Client: The target is small ribosomal subunit protein bS6 from Ruminococcus.

Target sequence: MAKKQESYELMTVFSLKNGEEAVKELVEKFREKIASAATLDEVNEWGKRKLAYPINDEPDGYYTLYTFTSTPDVPAEVERVLNITDGVLRSLVTVK

Starting minibinder: SMRREIKIKAFSLINAVKELAEEAKSMPEEKVRALVRLHVQDGYEIVLGLKRLLPPKLARSYMQNMEKAFKLLLKEVPESKELKEVIEFIKENQ

Structure prediction before any mutation:
């Protein structure tokens, strides 16, 4: 069965507890991970924003939106890695 | 932009509803009901915003995640007519 390509958005919110340089490393880590397995269309760093409610007593988070094209296994694997990576507060995959 | 802002609102609501579902057992009932009402009100507004501002497929993807989150909360507050109604509204607008 042929694998179906879809366009995805991955919204991430990174913790700022270890500073902006640590965040930039996380942004790059996931940019590279997506690019290695998918067509990476765009990385939009929306930056530091106040959260609607604090997460782990952190009032702010660093928002990044990745847009990429791949089979469904790619966003699943990226979410798996996000879930075990220190400094990731929240993430959500949506289909374009 | 308005498209960015509606995505953030939907994302934030999804997370807030999931958090309430996790924490409802340890909250006073009155506080849970107040938060349910607030999230349900936001849910109606966000669904309409998603439909106005985003391409249909992307809007449906957000609405599917909202539906899942509200269903998790409904498991914790099964008598809530408000949750049942917003879930049906979300389903009908996909």
């Amino acid at each position: 069965m042929a694998k179906k390509q879809e366009s995805y958005e991955l919204m991430t919110v990174f913790s700022l507890k270890n500073g902006e340089e640590a965040v930039k490393e996380l942004v790059e880590k996931f940019r590279e991970k997506i690019a290695s397995a998918a067509t990476l269309d765009e990385v939009n760093e929306w930056g530091k924003r106040k959260l609607a409610y604090p997460i782990n007593d952190e009032p702010d988070g660093y928002y990044t939106l990745y847009t990429f094209t791949s089979t469904p296994d790619v966003p699943a694997e990226v979410e798996r890695v996000l879930n075990i990576t220190d400094g990731v507060l929240r993430s959500l995959v949506t289909v374009k | 932009s308005m498209r960015r802002e509606i995505k953030i609102k939907a994302f934030s609501l999804i997370n807030a509803v999931k958090e309430l579902a996790e924490e409802a057992k340890s909250m006073p009932e009155e506080k849970v009901r107040a938060l349910v009402r607030l999230h349900v009100q936001d849910g109606y507004e966000i669904v309409l915003g998603l439909k106005r501002l985003l391409p249909p497929k992307l809007a449906r993807s957000y609405m599917q995640n909202m539906e899942k989150a509200f269903k998790l909360l409904l498991k914790e507050v099964p008598e809530s007519k408000e949750l049942k109604e917003v879930i049906e509204f979300i389903k009908e607008n996909q």

Consultant: All structures and outcomes here are computed predictions, untested by experiment.

Client: What happens with E5D and N65V in the binder?

Consultant: Predicted binding is much weaker. Originally, E5 on helix 1 forms a salt bridge with target R49, and N65 on helix 3 rests against target L92. The variant cannot be placed reliably, and neither change can be singled out.

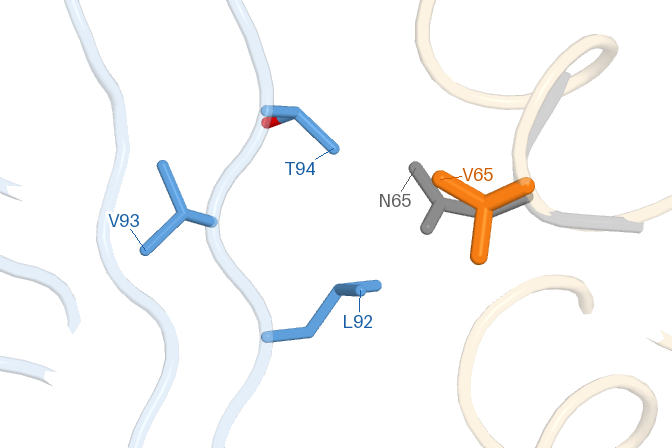
N65V near target L92, V93 and T94, with the old side chain gray, the new orange and target residues blue. Only one of the repeated predictions is pictured each time, with dashes for its possible hydrogen bonds; the discussion ignores those that don't recur across predictions.

Client: And L58I, on helix 3?

Consultant: A large predicted loss. L58 lies against target E9 and K96, while isoleucine leaves the binding position uncertain. Branching nearer the backbone may fit poorly here.

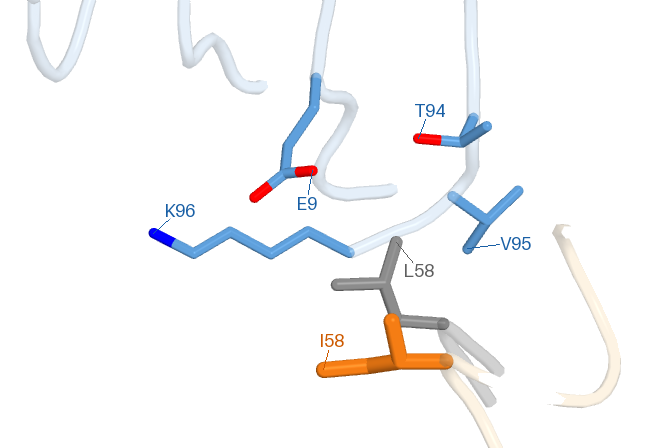
L58I beside target E9, T94, V95 and K96.

Client: What about R4E, on helix 1?

Consultant: Predicted binding is essentially unchanged, so R4 stays. Both side chains lean on target W46, suggesting that charge matters little to this contact.

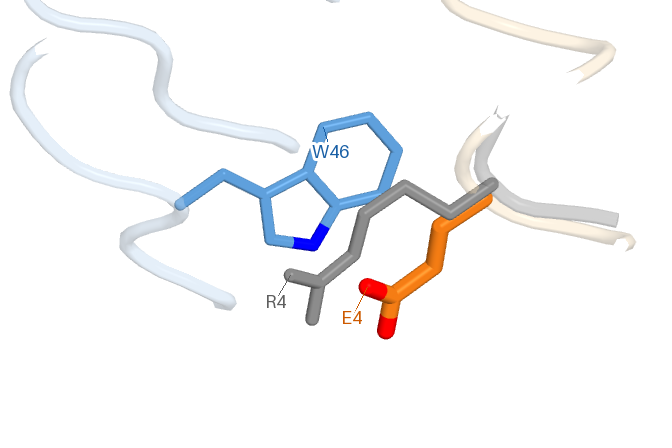
R4E beside target W46.

Client: N15F, on the same helix?

Consultant: It is predicted to boost binding greatly. Asparagine contacts target R90, whereas phenylalanine also reaches neighbouring S91, probably covering more of that strand with its broad ring. This becomes the current lead.

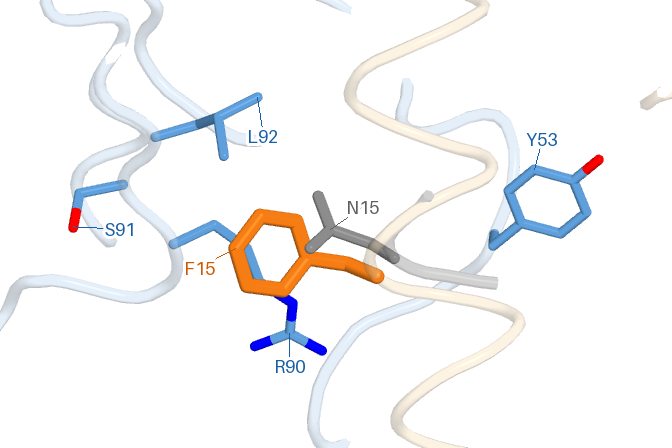
N15F near target Y53, R90, S91 and L92.

Client: Adding S12R and E19A to helix 1?

Consultant: The modelled interface deteriorates sharply. S12 only grazes target Y53 and Y63; arginine meets target A52 and hydrogen-bonds to the target's K50 backbone. Alanine touches target Y53 but loses E19's salt bridge to target R90. New contacts evidently guarantee no gain.

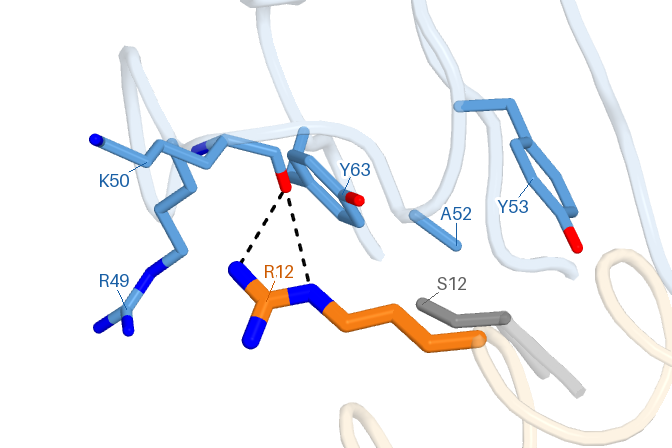
S12R near target K50, A52, Y53 and Y63.

Client: E5F with L58I?

Consultant: Predicted binding is far weaker, with no dependable bound arrangement. Phenylalanine cannot keep E5's salt bridge to target R49, but L58I is already damaging alone, so E5F's share is unknown.

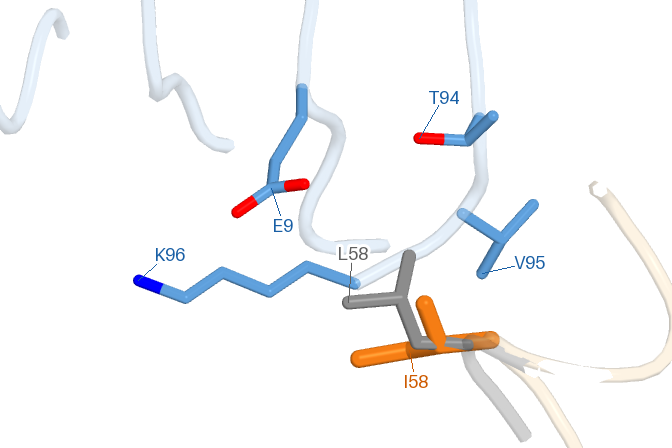
L58I near target E9 and K96.

Client: N65S by itself?

Consultant: It is predicted to diminish binding substantially. Asparagine sits against target L92, which serine scarcely reaches, so this position seems to need more length.

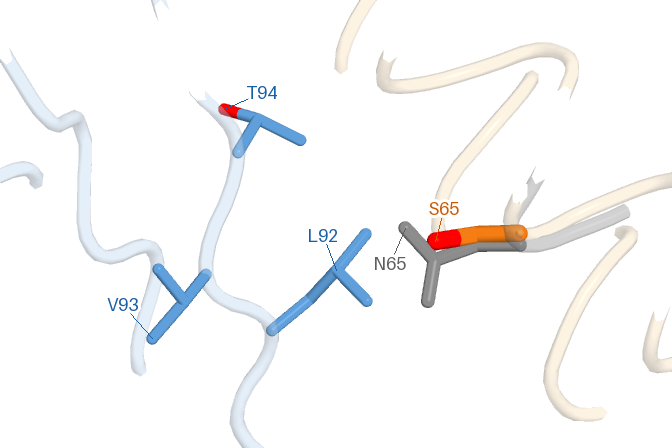
N65S beside target L92, V93 and T94.

Client: How about Y62M, on helix 3?

Consultant: The modelled interaction gets much weaker. Y62 covers target L92 and T94, and with methionine the binder finds no convincing placement. A flexible chain may substitute poorly for a flat ring.

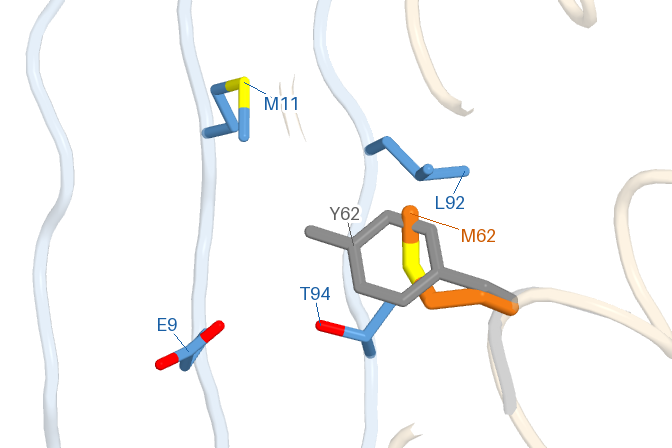
Y62M, overlaid on the earlier design's pose, near target L92 and T94.

Client: S12N together with N65H?

Consultant: The modelled interface improves. N12 hydrogen-bonds to target Y63, which serine only brushes. H65 keeps the contact with target L92 and adds a hydrogen bond to the backbone of target V93. Either bond could contribute, and both changes join the current lead.

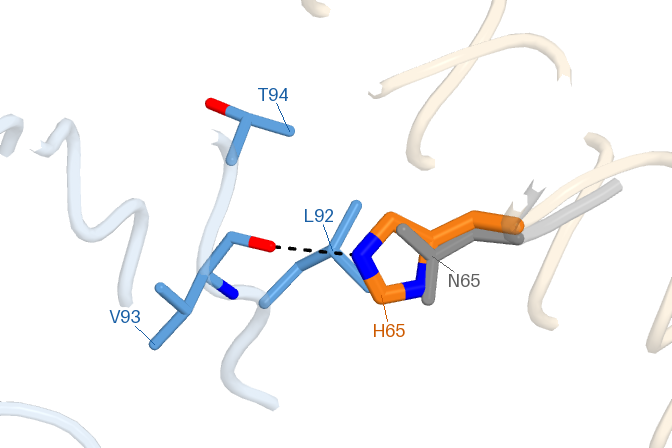
N65H beside target L92, V93 and T94.

Client: E19I and Y62L?

Consultant: They bring a large predicted loss. Isoleucine touches target Y53, but gives up E19's hydrogen bond to it and the salt bridge to target R90. Leucine retains target T94 while losing target L92. Contacts gained elsewhere, binder K7 with target E9 and binder K57 with target V95, do not compensate.

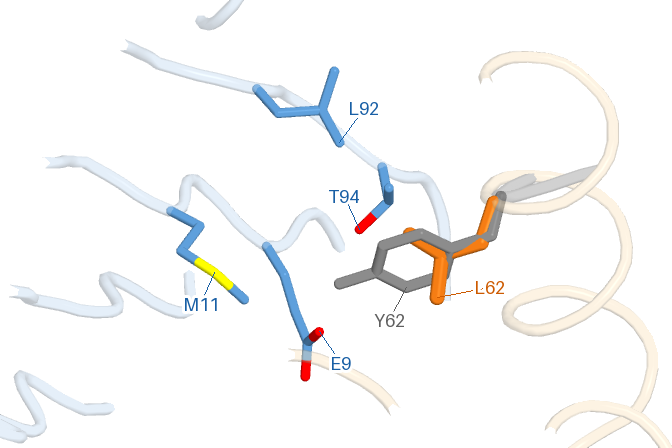
Y62L near target E9, M11, L92 and T94.

Client: E19V with S61M?

Consultant: Predicted binding is much weaker, and the new contacts are uncertain. Valine cannot reproduce E19's polar interactions. On helix 3, S61 nestles against target T94 and V95, hydrogen-bonding to the latter's backbone; methionine lacks the hydroxyl and may be too bulky.

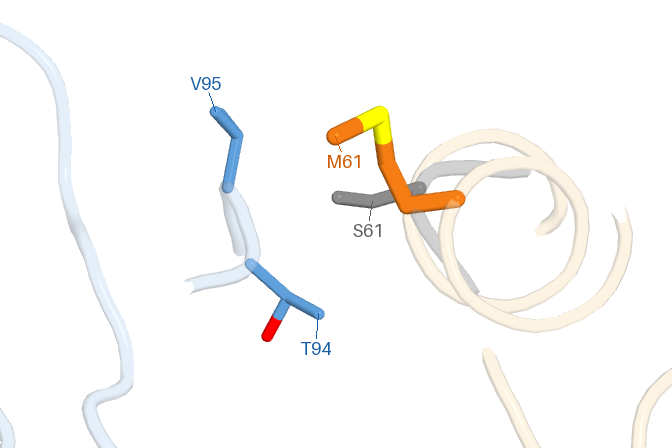
S61M beside target T94 and V95.

Client: What does I8E do on helix 1?

Consultant: The modelled interaction gets weaker. Like isoleucine, glutamate contacts target W46 and R49. It gains a salt bridge to that arginine, but binder E5 loses its own. The change seems to sacrifice a hydrophobic side chain merely to relocate a bridge.

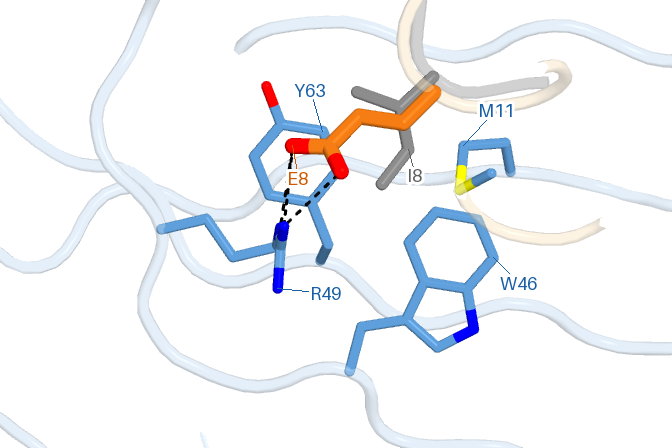
I8E near target M11, W46, R49 and Y63.

Client: F11R and L58F?

Consultant: The modelled interface deteriorates severely. F11, on helix 1, sits among target M11, V13, Y63, R90, S91 and L92. In the variant, the binder sits differently and neither new residue holds a consistent contact. Charge probably suits that largely hydrophobic patch poorly, though replacing L58 may also matter.

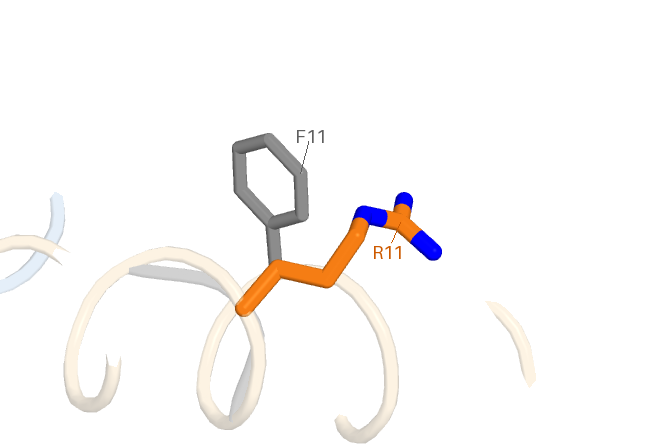
F11R, with the old binder overlaid on the new pose and no target residue close enough to draw.

Client: E5M plus F15L?

Consultant: These are predicted to diminish binding greatly. Methionine hardly reaches target R49, losing the salt bridge. F15 spans target R90, S91 and L92 in the current lead, while leucine keeps only the first. Binder L58 also loses target E9. Either change could be responsible.

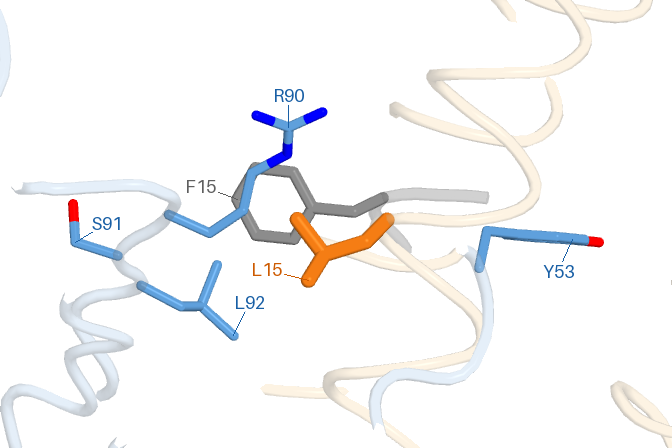
F15L near target Y53, R90, S91 and L92.

Client: A16F and L58E?

Consultant: Predicted binding is weaker. On helix 1, A16 touches target Y53 and hydrogen-bonds to it through the backbone; phenylalanine loses that bond but adds target A52. E58 still meets target K96, yet puts negative charge beside target E9, a plausible source of repulsion.

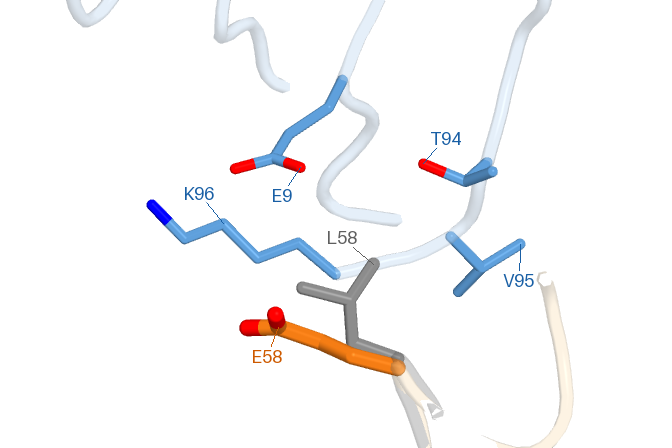
L58E beside target E9 and K96.

Client: A16K with E19K?

Consultant: A predicted gain, making this the current lead. K16 lies against target A52 and Y53, K19 also meets that tyrosine, and binder N12 picks up target A52. However, the old residues' hydrogen bonds to target Y53 disappear, as do the bridge to target R90 and binder F15's contact with target S91. The contacts alone do not explain the gain.

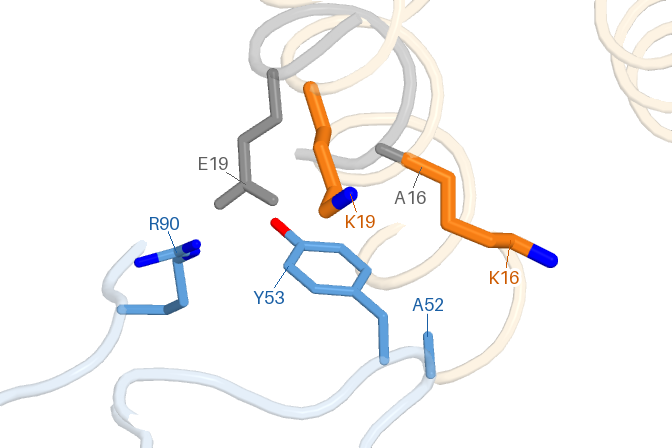
A16K and E19K near target A52, Y53 and R90.

Client: F11Y and K19M?

Consultant: The modelled interaction gets far weaker. Tyrosine keeps most of F11's contacts, losing target S91 and hydrogen-bonding to the backbone of target R90. Methionine, like lysine, touches target Y53. Burying a hydroxyl or removing the charge might be costly, but these modest contact differences leave the cause unclear.

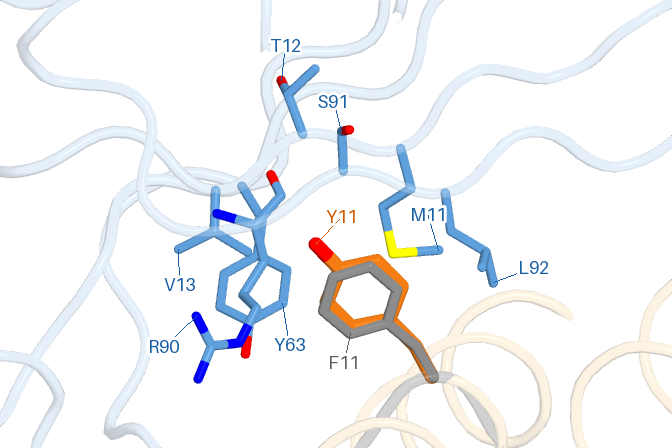
F11Y among target M11, V13, Y63, R90, S91 and L92.

Client: Which design is best overall?

Consultant: The one carrying S12N, N15F, A16K, E19K and N65H. Its predicted binding is much stronger than the starting design's, and its interface is modelled with confidence.

Final sequence: SMRREIKIKAFNLIFKVKKLAEEAKSMPEEKVRALVRLHVQDGYEIVLGLKRLLPPKLARSYMQHMEKAFKLLLKEVPESKELKEVIEFIKENQ

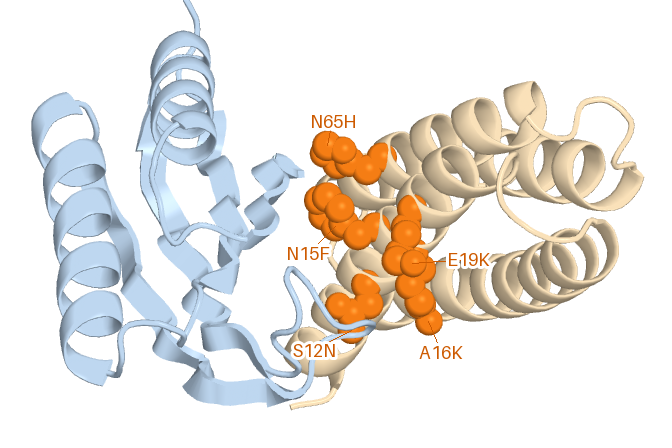
The final complex, with the target pale blue, the binder pale orange and changed side chains as orange spheres.

Client: So what does this target want from a binder?

Consultant: The predictions favor aromatic rings over the target's strands: binder F11 in the patch around target M11, V13 and Y63, F15 against target R90, and Y62 across target L92 and T94. They also favor hydrophobic I8 beside target W46, and leucine specifically at binder position 58.

Around these, the favored design uses polar side chains: N12 bonds to target Y63, while S61 and H65 bond to the target's backbone. Binder E5, K7 and K57 pair with target R49, E9 and E6, respectively. Lysines at 16 and 19 suit the target's Y53 loop, although they, like N12 and H65, are supported only as a pair. Binder position 4 tolerates either charge.

The predictions argue against glutamate at binder position 8, isoleucine at 58, methionine at 62 and serine at 65. Replacing F11, F15, E5 or S61, or placing an acid at 58, also looks unfavorable, though that evidence comes only from combined changes.